An exposed protein strand poses an awkward chemical problem: a partner must compete with water for its backbone hydrogen bonds while accommodating the polar and oily side chains alongside. Here the strand belonged to an ATP-binding protein from Sporichthya, possibly a single domain of it, and the partner was a 76-residue minibinder. All structures were modelled, so every effect on binding is a prediction rather than a measurement.

Target sequence: MKPRRPAAPRSFVSPFDRPPEVAAEPEVYELGDRVSHDSYGIGTVYALENGAAVTVDFSSGDKRRFTLPCAKLCRL

Starting binder: QGPIRTREDAIAFFREALEMMEKSGIDYQLGDAPYEQLEEAIKGNPEAVYYLKMYDRADDSEEHKAIARRILELLQ

Computed backbone of the complex, before any changes:
């Protein structure tokens, strides 16, 4: 089972005090981008839904649609 | 696609996801924000939340379709 981070109201607690500040970047995927998924490996962006979702064509031949943001998916 | 805030939004989400998977054969994976939004929107139904967690864990399109159907039965 893959646990999710708690989204509890206590999220304002910051045990790490926000170490290095990194501005949140809008996700930017483009058709044909090479991407990596933690579970499914390497694939190519097959379709885009205006920042809401991305469909990836993995080397296995499977096409999978990911709603965004998706922490397990990154651009290569 | 707008934010998922209400039980009706969650119903619409899973209806669309199920339809897409059935028609296209493309598997439908939850990103972090949609998962958290769905969990909050349906938290009044703990059984539906249980199946939401099972959906997020599953990696198979047939499992995803079966779980989406079960969630819809619980919410409707």
């Amino acid at each position: 089972m893959k646990p999710r981070r708690p989204a509890a109201p206590r999220s304002f607690v910051s045990p790490f005090d926000r170490p290095p500040e990194v501005a949140a970047e809008p996700e930017v995927y483009e058709l044909g981008d090479r991407v990596s998924h933690d579970s499914y490996g390497i694939g190519t962006v097959y379709a885009l839904e205006n920042g809401a979702a991305v469909t990836v064509d993995f080397s296995s031949g499977d096409k999978r649609r990911f709603t965004l943001p998706c922490a397990k998916l990154c651009r290569l | 696609q707008g934010p998922i805030r209400t039980r009706e939004d969650a119903i619409a989400f899973f209806r669309e996801a199920l339809e897409m998977m059935e028609k296209s054969g493309i598997d439908y994976q939850l990103g972090d924000a949609p998962y958290e939004q769905l969990e909050e929107a349906i938290k009044g139904n703990p059984e539906a939340v249980y199946y939401l967690k099972m959906y997020d864990r599953a990696d198979d399109s047939e499992e995803h379709k079966a779980i989406a159907r079960r969630i819809l039965e619980l919410l409707q």

In the starting model, the binder's short strand, Asp27 to Gln29, paired with the target's backbone between Lys63 and Thr67. Each trial made one replacement in the incumbent, the best design so far.

The first trial was Asp56→Asn, in the binder's third helix, where the aspartate only grazed the target's Lys2. Applied to this binder, it was predicted to be detrimental to binding. No reliable complex emerged. Losing a negative charge near the target's basic N-terminal segment may have mattered.

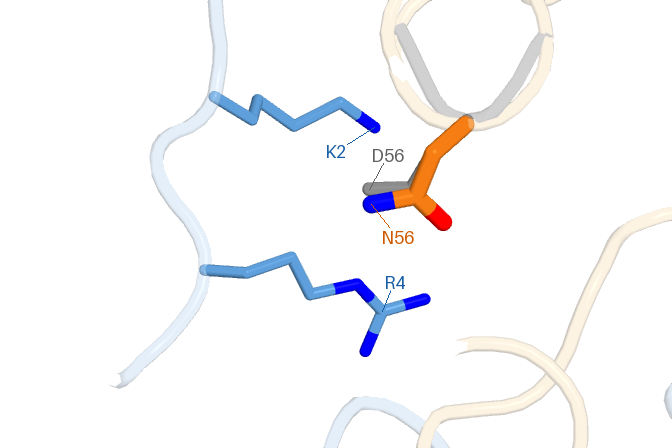
Asp56→Asn overlaid on the earlier pose near target Lys2 and Arg4, with the old side chain gray, the new one orange and target residues blue. Here and below, any dashes link polar atoms that lie close in one sampled model; some don't hold up in repeat predictions, and the text doesn't count them.

Asp59→Glu lengthened a binder loop residue that lay against the target's Tyr40, hydrogen-bonded to it and made a backbone hydrogen bond with Arg64. The computed consequence for complex formation was a loss. The binder's placement became uncertain; since the charge was preserved, reach probably mattered.

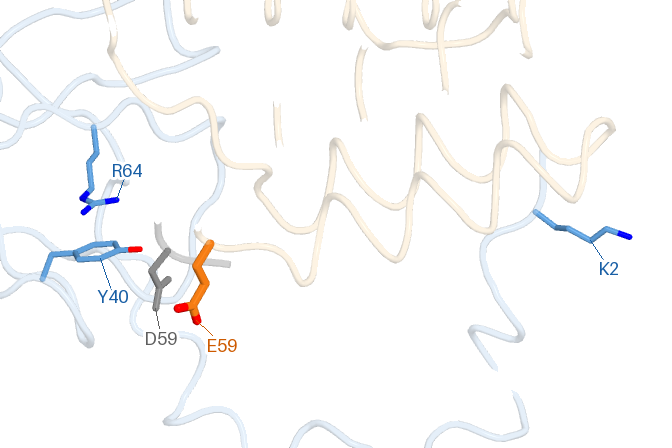
Asp59→Glu with target Lys2, Tyr40 and Arg64.

Asp56→Gln returned to the binder position that brushed the target's Lys2. Once it was in the sequence, predicted affinity was lower. The model found no dependable pose, suggesting that a longer amide was no substitute for aspartate either.

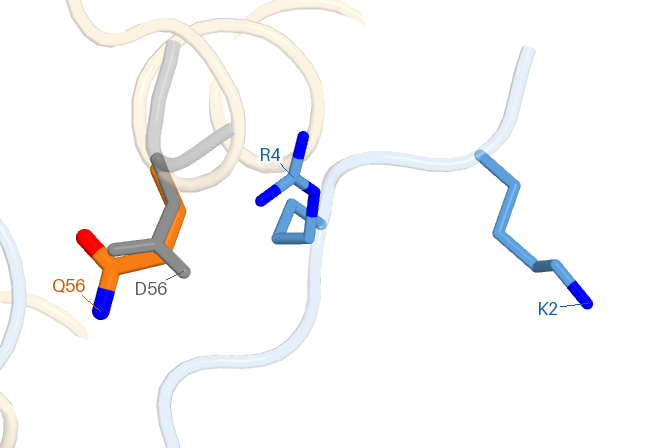
Asp56→Gln with target Lys2 and Arg4.

Ala33→Leu enlarged a residue in the binder's second helix that rested on the target's Pro69. It was expected to weaken binding. No convincing arrangement remained, perhaps because this close contact left little room.

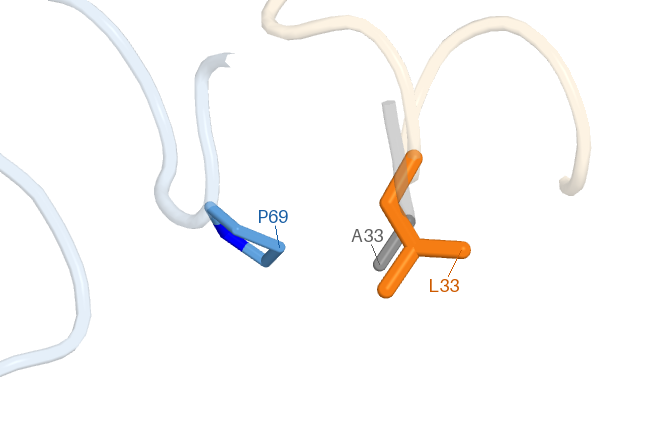
Ala33→Leu with target Pro69.

Ile26→Glu put an acid in the loop before the binder's strand, where isoleucine nestled against the target's Thr55, Lys63, Arg64 and Arg65. It yielded a binder predicted to grip less firmly than the incumbent. The pose was unresolved. Lysine and arginine have oily stems beneath their charged tips, and these probably suited a hydrocarbon neighbor.

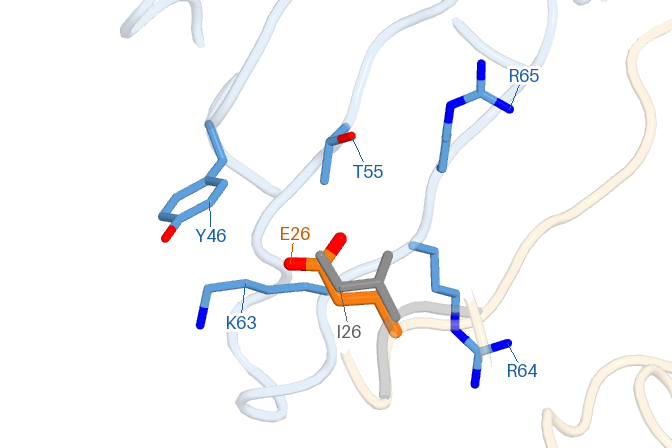
Ile26→Glu overlaid on the earlier pose, with target Thr55, Lys63, Arg64 and Arg65.

Gly31→Gln added a side chain just after the binder's strand, where glycine's backbone hydrogen-bonded to the target's Thr67. The replacement was predicted to harm binding. It left no trustworthy pose. Glycine permits close approaches and unusual backbone angles, and this loop may have needed either.

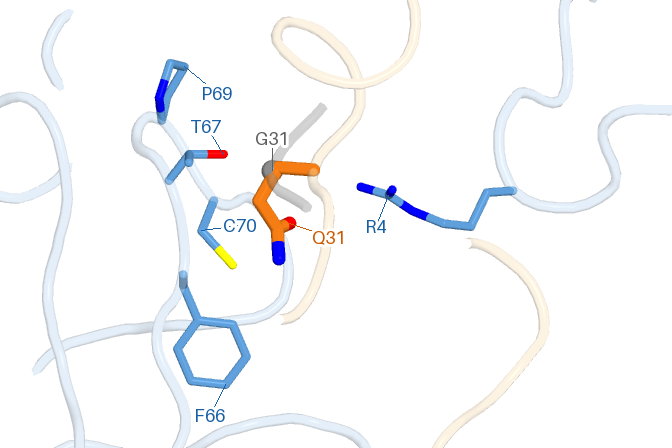
Gly31→Gln with target Phe66, Thr67, Pro69 and Cys70.

Ala33→Thr placed a branched, polar residue at the binder's contact with target Pro69. For complex formation, the modelled result was a loss. The binder again lacked a clear placement. Threonine and leucine differ in polarity but both exceed alanine in size, pointing to crowding.

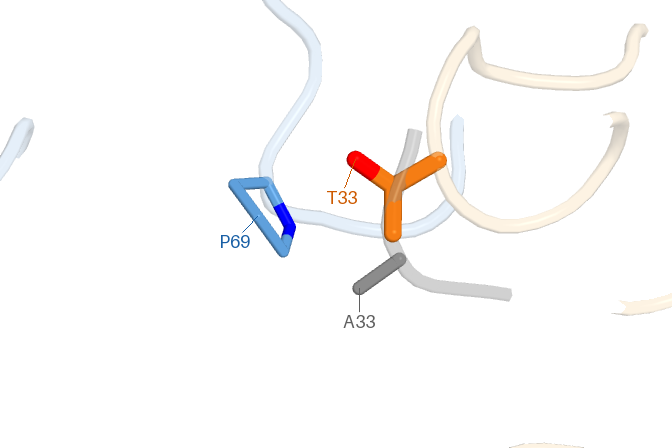
Ala33→Thr with target Pro69.

Glu36→Asp shortened a residue in the binder's second helix that had no lasting contact with the target. With it in place, computed affinity fell. No reliable pose was found, and the contacts did not explain why.

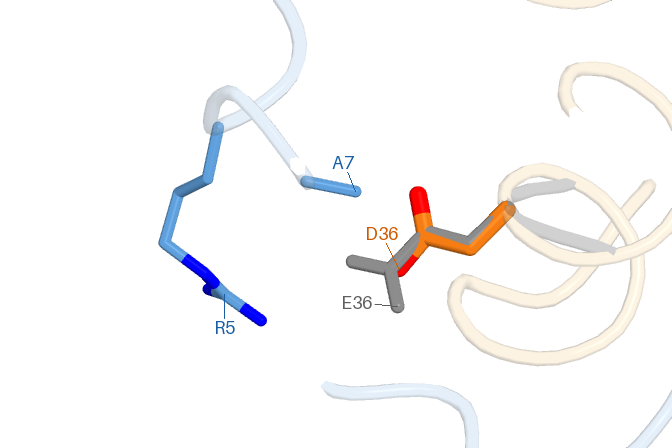
Glu36→Asp overlaid on the earlier pose, with target Arg5 and Ala7.

Gly31→Ala added just a methyl group where the binder's backbone met target Thr67. It was expected to weaken the interaction. The complex could not be modelled with confidence. As with glutamine, having a side chain here at all seemed to be the difficulty.

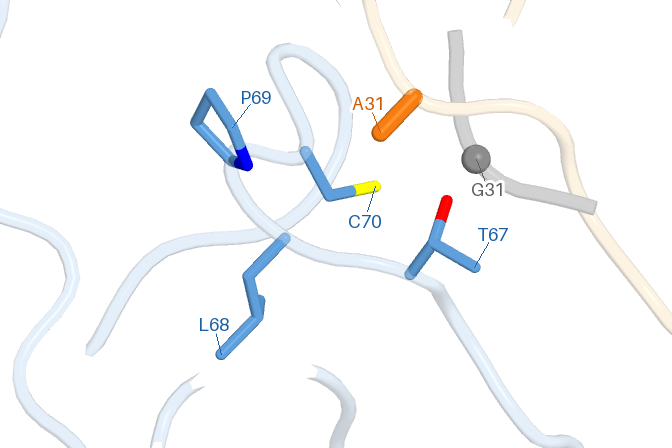
Gly31→Ala with target Thr67, Leu68, Pro69 and Cys70.

Glu36→Leu made the binder's noncontacting glutamate hydrophobic. The resulting design was predicted to hold the target less firmly. It too had no settled pose, with no contact to account for that. The starting interface may have been marginal enough for small disturbances to unsettle it.

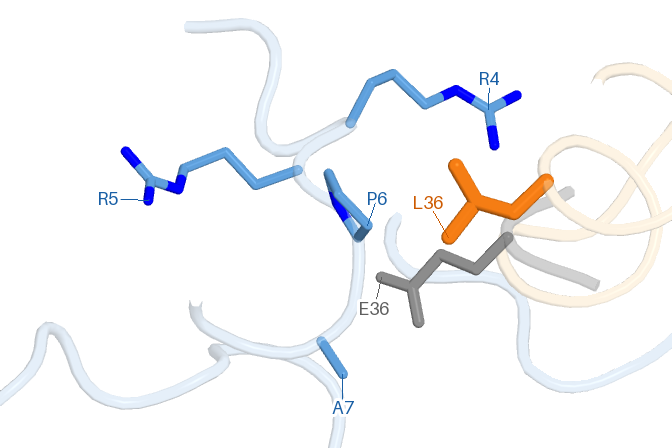
Glu36→Leu with target Arg4, Arg5, Pro6 and Ala7.

Pro34→Thr changed a residue early in the binder's second helix that leaned on the target's Thr67. Applied to the starting design, it was predicted to be highly beneficial, and the variant became the incumbent. Threonine kept the packing and added a hydrogen bond to Thr67, although the binder's Met20 stopped touching target Arg65 and its Tyr28 left Thr67. Proline cannot donate a hydrogen bond, so the new polar link plausibly helped secure this end of the interface.

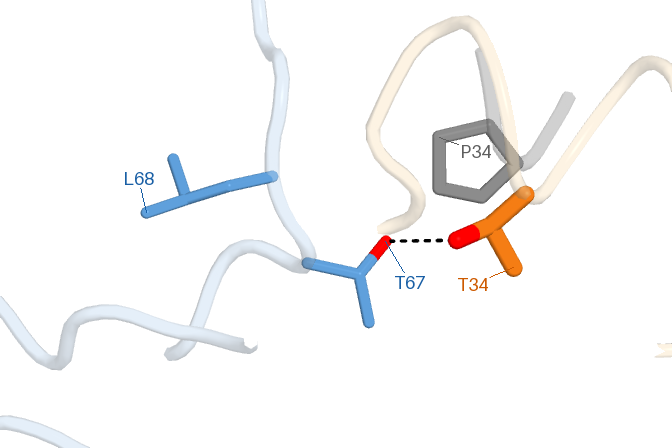
Pro34→Thr with target Thr67 and Leu68.

Ile26→Glu was then tried in this new background, where the binder's isoleucine lay against target Thr55, Lys63 and Arg64. The computed effect on complex formation was a large loss. Once more no credible pose emerged, reinforcing the inference that nearby positive charge could not compensate for lost hydrophobic packing.

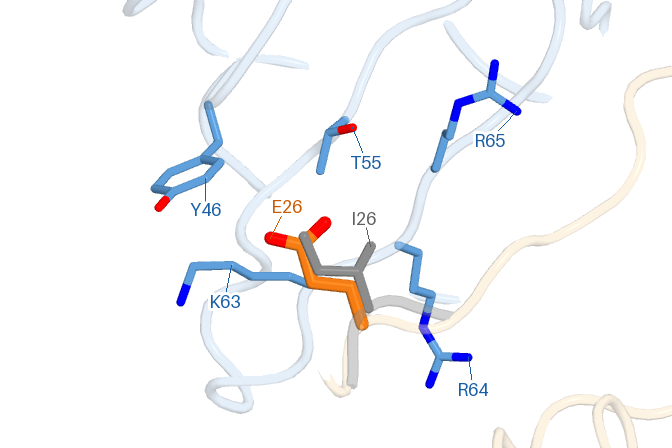
Ile26→Glu overlaid on the Thr34 design's pose, with target Thr55, Lys63, Arg64 and Arg65.

Lys23→Val altered a residue in the binder's first helix with no persistent target contact. Once valine was present, predicted affinity was higher, and the replacement was carried forward alongside Thr34. Valine made no steady contact either, and the binder's Thr34 lost its packing on target Thr67, so the contacts offered no explanation. Removing a positive charge might have eased the approach to a basic surface.

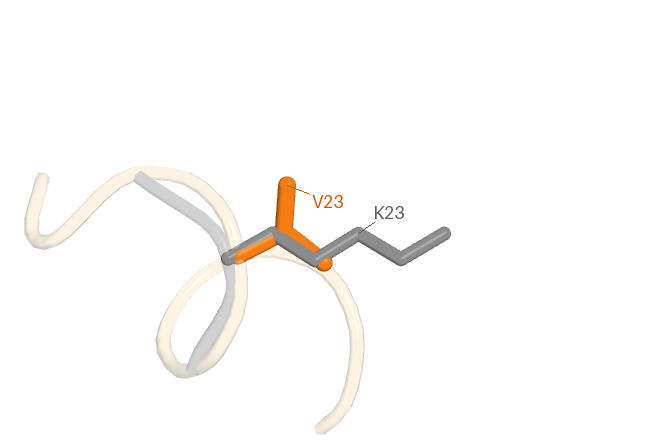
Lys23→Val, with no target residue close enough to draw.

Gln29→Ala trimmed a binder strand residue that hydrogen-bonded to target Tyr40, packed against Tyr40 and Phe66, and paired with the backbone of Arg65. It was expected to weaken binding greatly. Alanine retained the backbone bond and the Phe66 contact but lost both interactions with Tyr40. Strand pairing apparently needed support from a side chain that could reach the tyrosine.

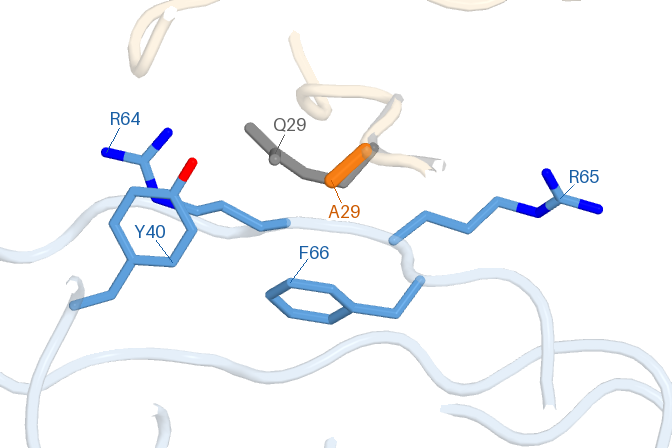
Gln29→Ala with target Tyr40, Arg64, Arg65 and Phe66.

Gln29→Glu exchanged the amide for an acid at the same binder position, beside target Tyr40 and Phe66. It yielded a binder predicted to grip far more firmly, which became the incumbent. Glutamate preserved glutamine's contacts, packed against target Arg64 and formed salt bridges with both Arg64 and Lys2. The target's Arg5 also became engaged, through a backbone hydrogen bond with binder Leu30, a salt bridge with Asp32 and packing with Tyr35. Adding charge without changing shape probably helped draw the basic N-terminal segment into the interface.

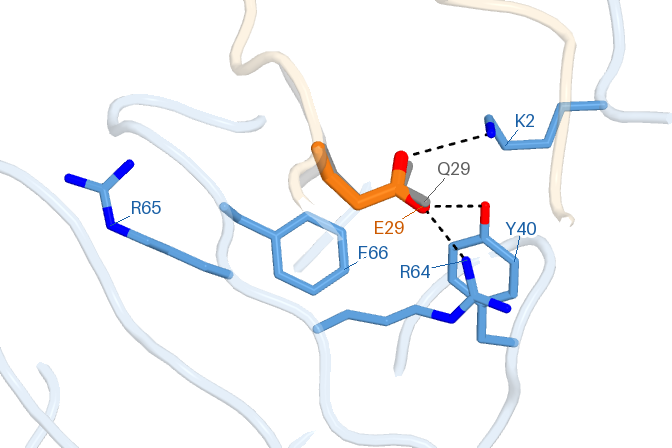
Gln29→Glu, with the old binder overlaid on the new pose, beside target Lys2, Tyr40, Arg64, Arg65 and Phe66.

Asp32→Phe changed a residue in the binder's second helix that formed a salt bridge with target Arg5, touched Cys70 and hydrogen-bonded to the backbones of Pro69 and Ala71. It was predicted to be severely detrimental. Phenylalanine merely skimmed Pro69. Binder Thr34 regained its packing on target Thr67, but Leu30 and Asp59 lost their hydrogen bonds to target Arg5 and Met1, respectively. An aromatic ring evidently could not replace a compact acid that tied two target loops together.

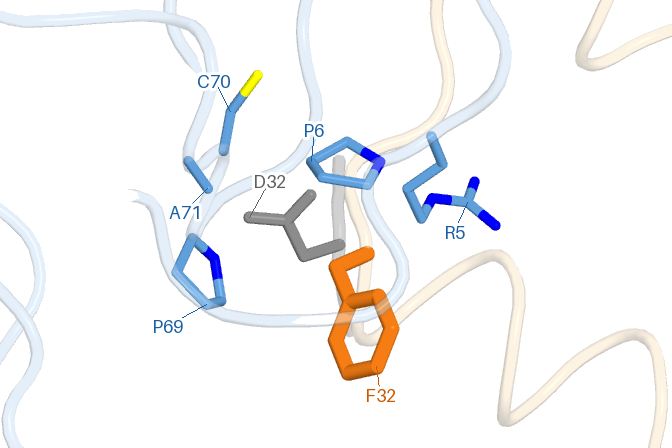
Asp32→Phe with target Arg5, Pro69, Cys70 and Ala71.

Asp56→Glu lengthened a binder residue that by now had a backbone hydrogen bond with target Lys2, plus packing and a salt bridge with Arg5. The modelled consequence was a loss in binding. Glutamate paired with target Lys72 instead. The binder's Glu29 lost its bridge to target Lys2, while Leu30 and Asp32 lost their bonds to Arg5. Together with the amide variants, this suggested that both the charge and the short reach of aspartate mattered.

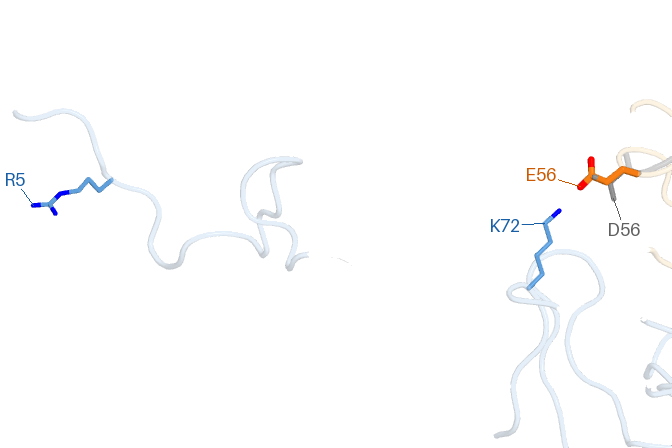
Asp56→Glu with target Arg5 and Lys72.

Gly25→Tyr introduced a ring at a binder loop position that only just reached target Lys63. With tyrosine in the sequence, predicted affinity was essentially unchanged, and the incumbent stayed. The contact remained glancing, so the ring probably had room but little to hold.

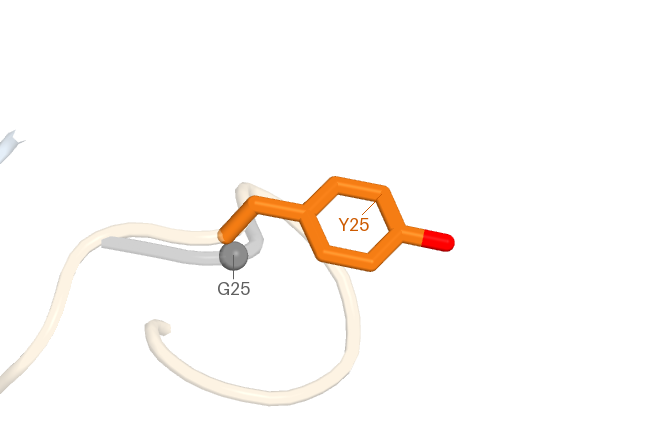
Gly25→Tyr, with no target residue close enough to draw.

The best design therefore carried Lys23→Val, Gln29→Glu and Pro34→Thr. It had a confidently modelled interface and was predicted to bind far better than the starting binder.

Final binder: QGPIRTREDAIAFFREALEMMEVSGIDYELGDATYEQLEEAIKGNPEAVYYLKMYDRADDSEEHKAIARRILELLQ

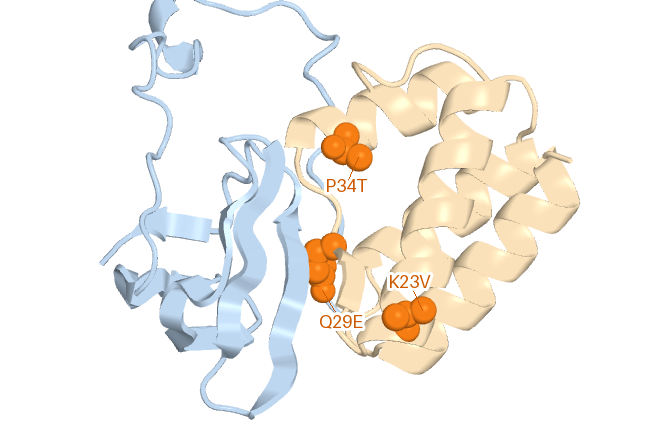
The final complex, with the target pale blue, the binder pale orange and the changed side chains as orange spheres.

For this target, the predictions favor a short binder strand paired with the backbone of Lys63 and Arg65, with Asp27 and Tyr28 engaging the target's Arg64 and Arg65. Binder position 26 is best left hydrophobic, as isoleucine, against the stems of those basic residues. Position 29 favors glutamate, which reaches target Tyr40 while bridging to Lys2 and Arg64, and position 34 favors threonine as a hydrogen-bond partner for Thr67. Short aspartates suit binder positions 32 and 56, beside target Arg5, and position 59, beside Tyr40. Away from the interface, valine is preferred to lysine at 23, for uncertain reasons.

The models argue against a side chain at binder Gly31, extra bulk at Ala33, an acid at 26, truncation at 29, a ring at 32, and lengthening Asp56 or Asp59. Negative charge is predicted to help on this basic surface where it has the appropriate reach and displaces no hydrophobic packing.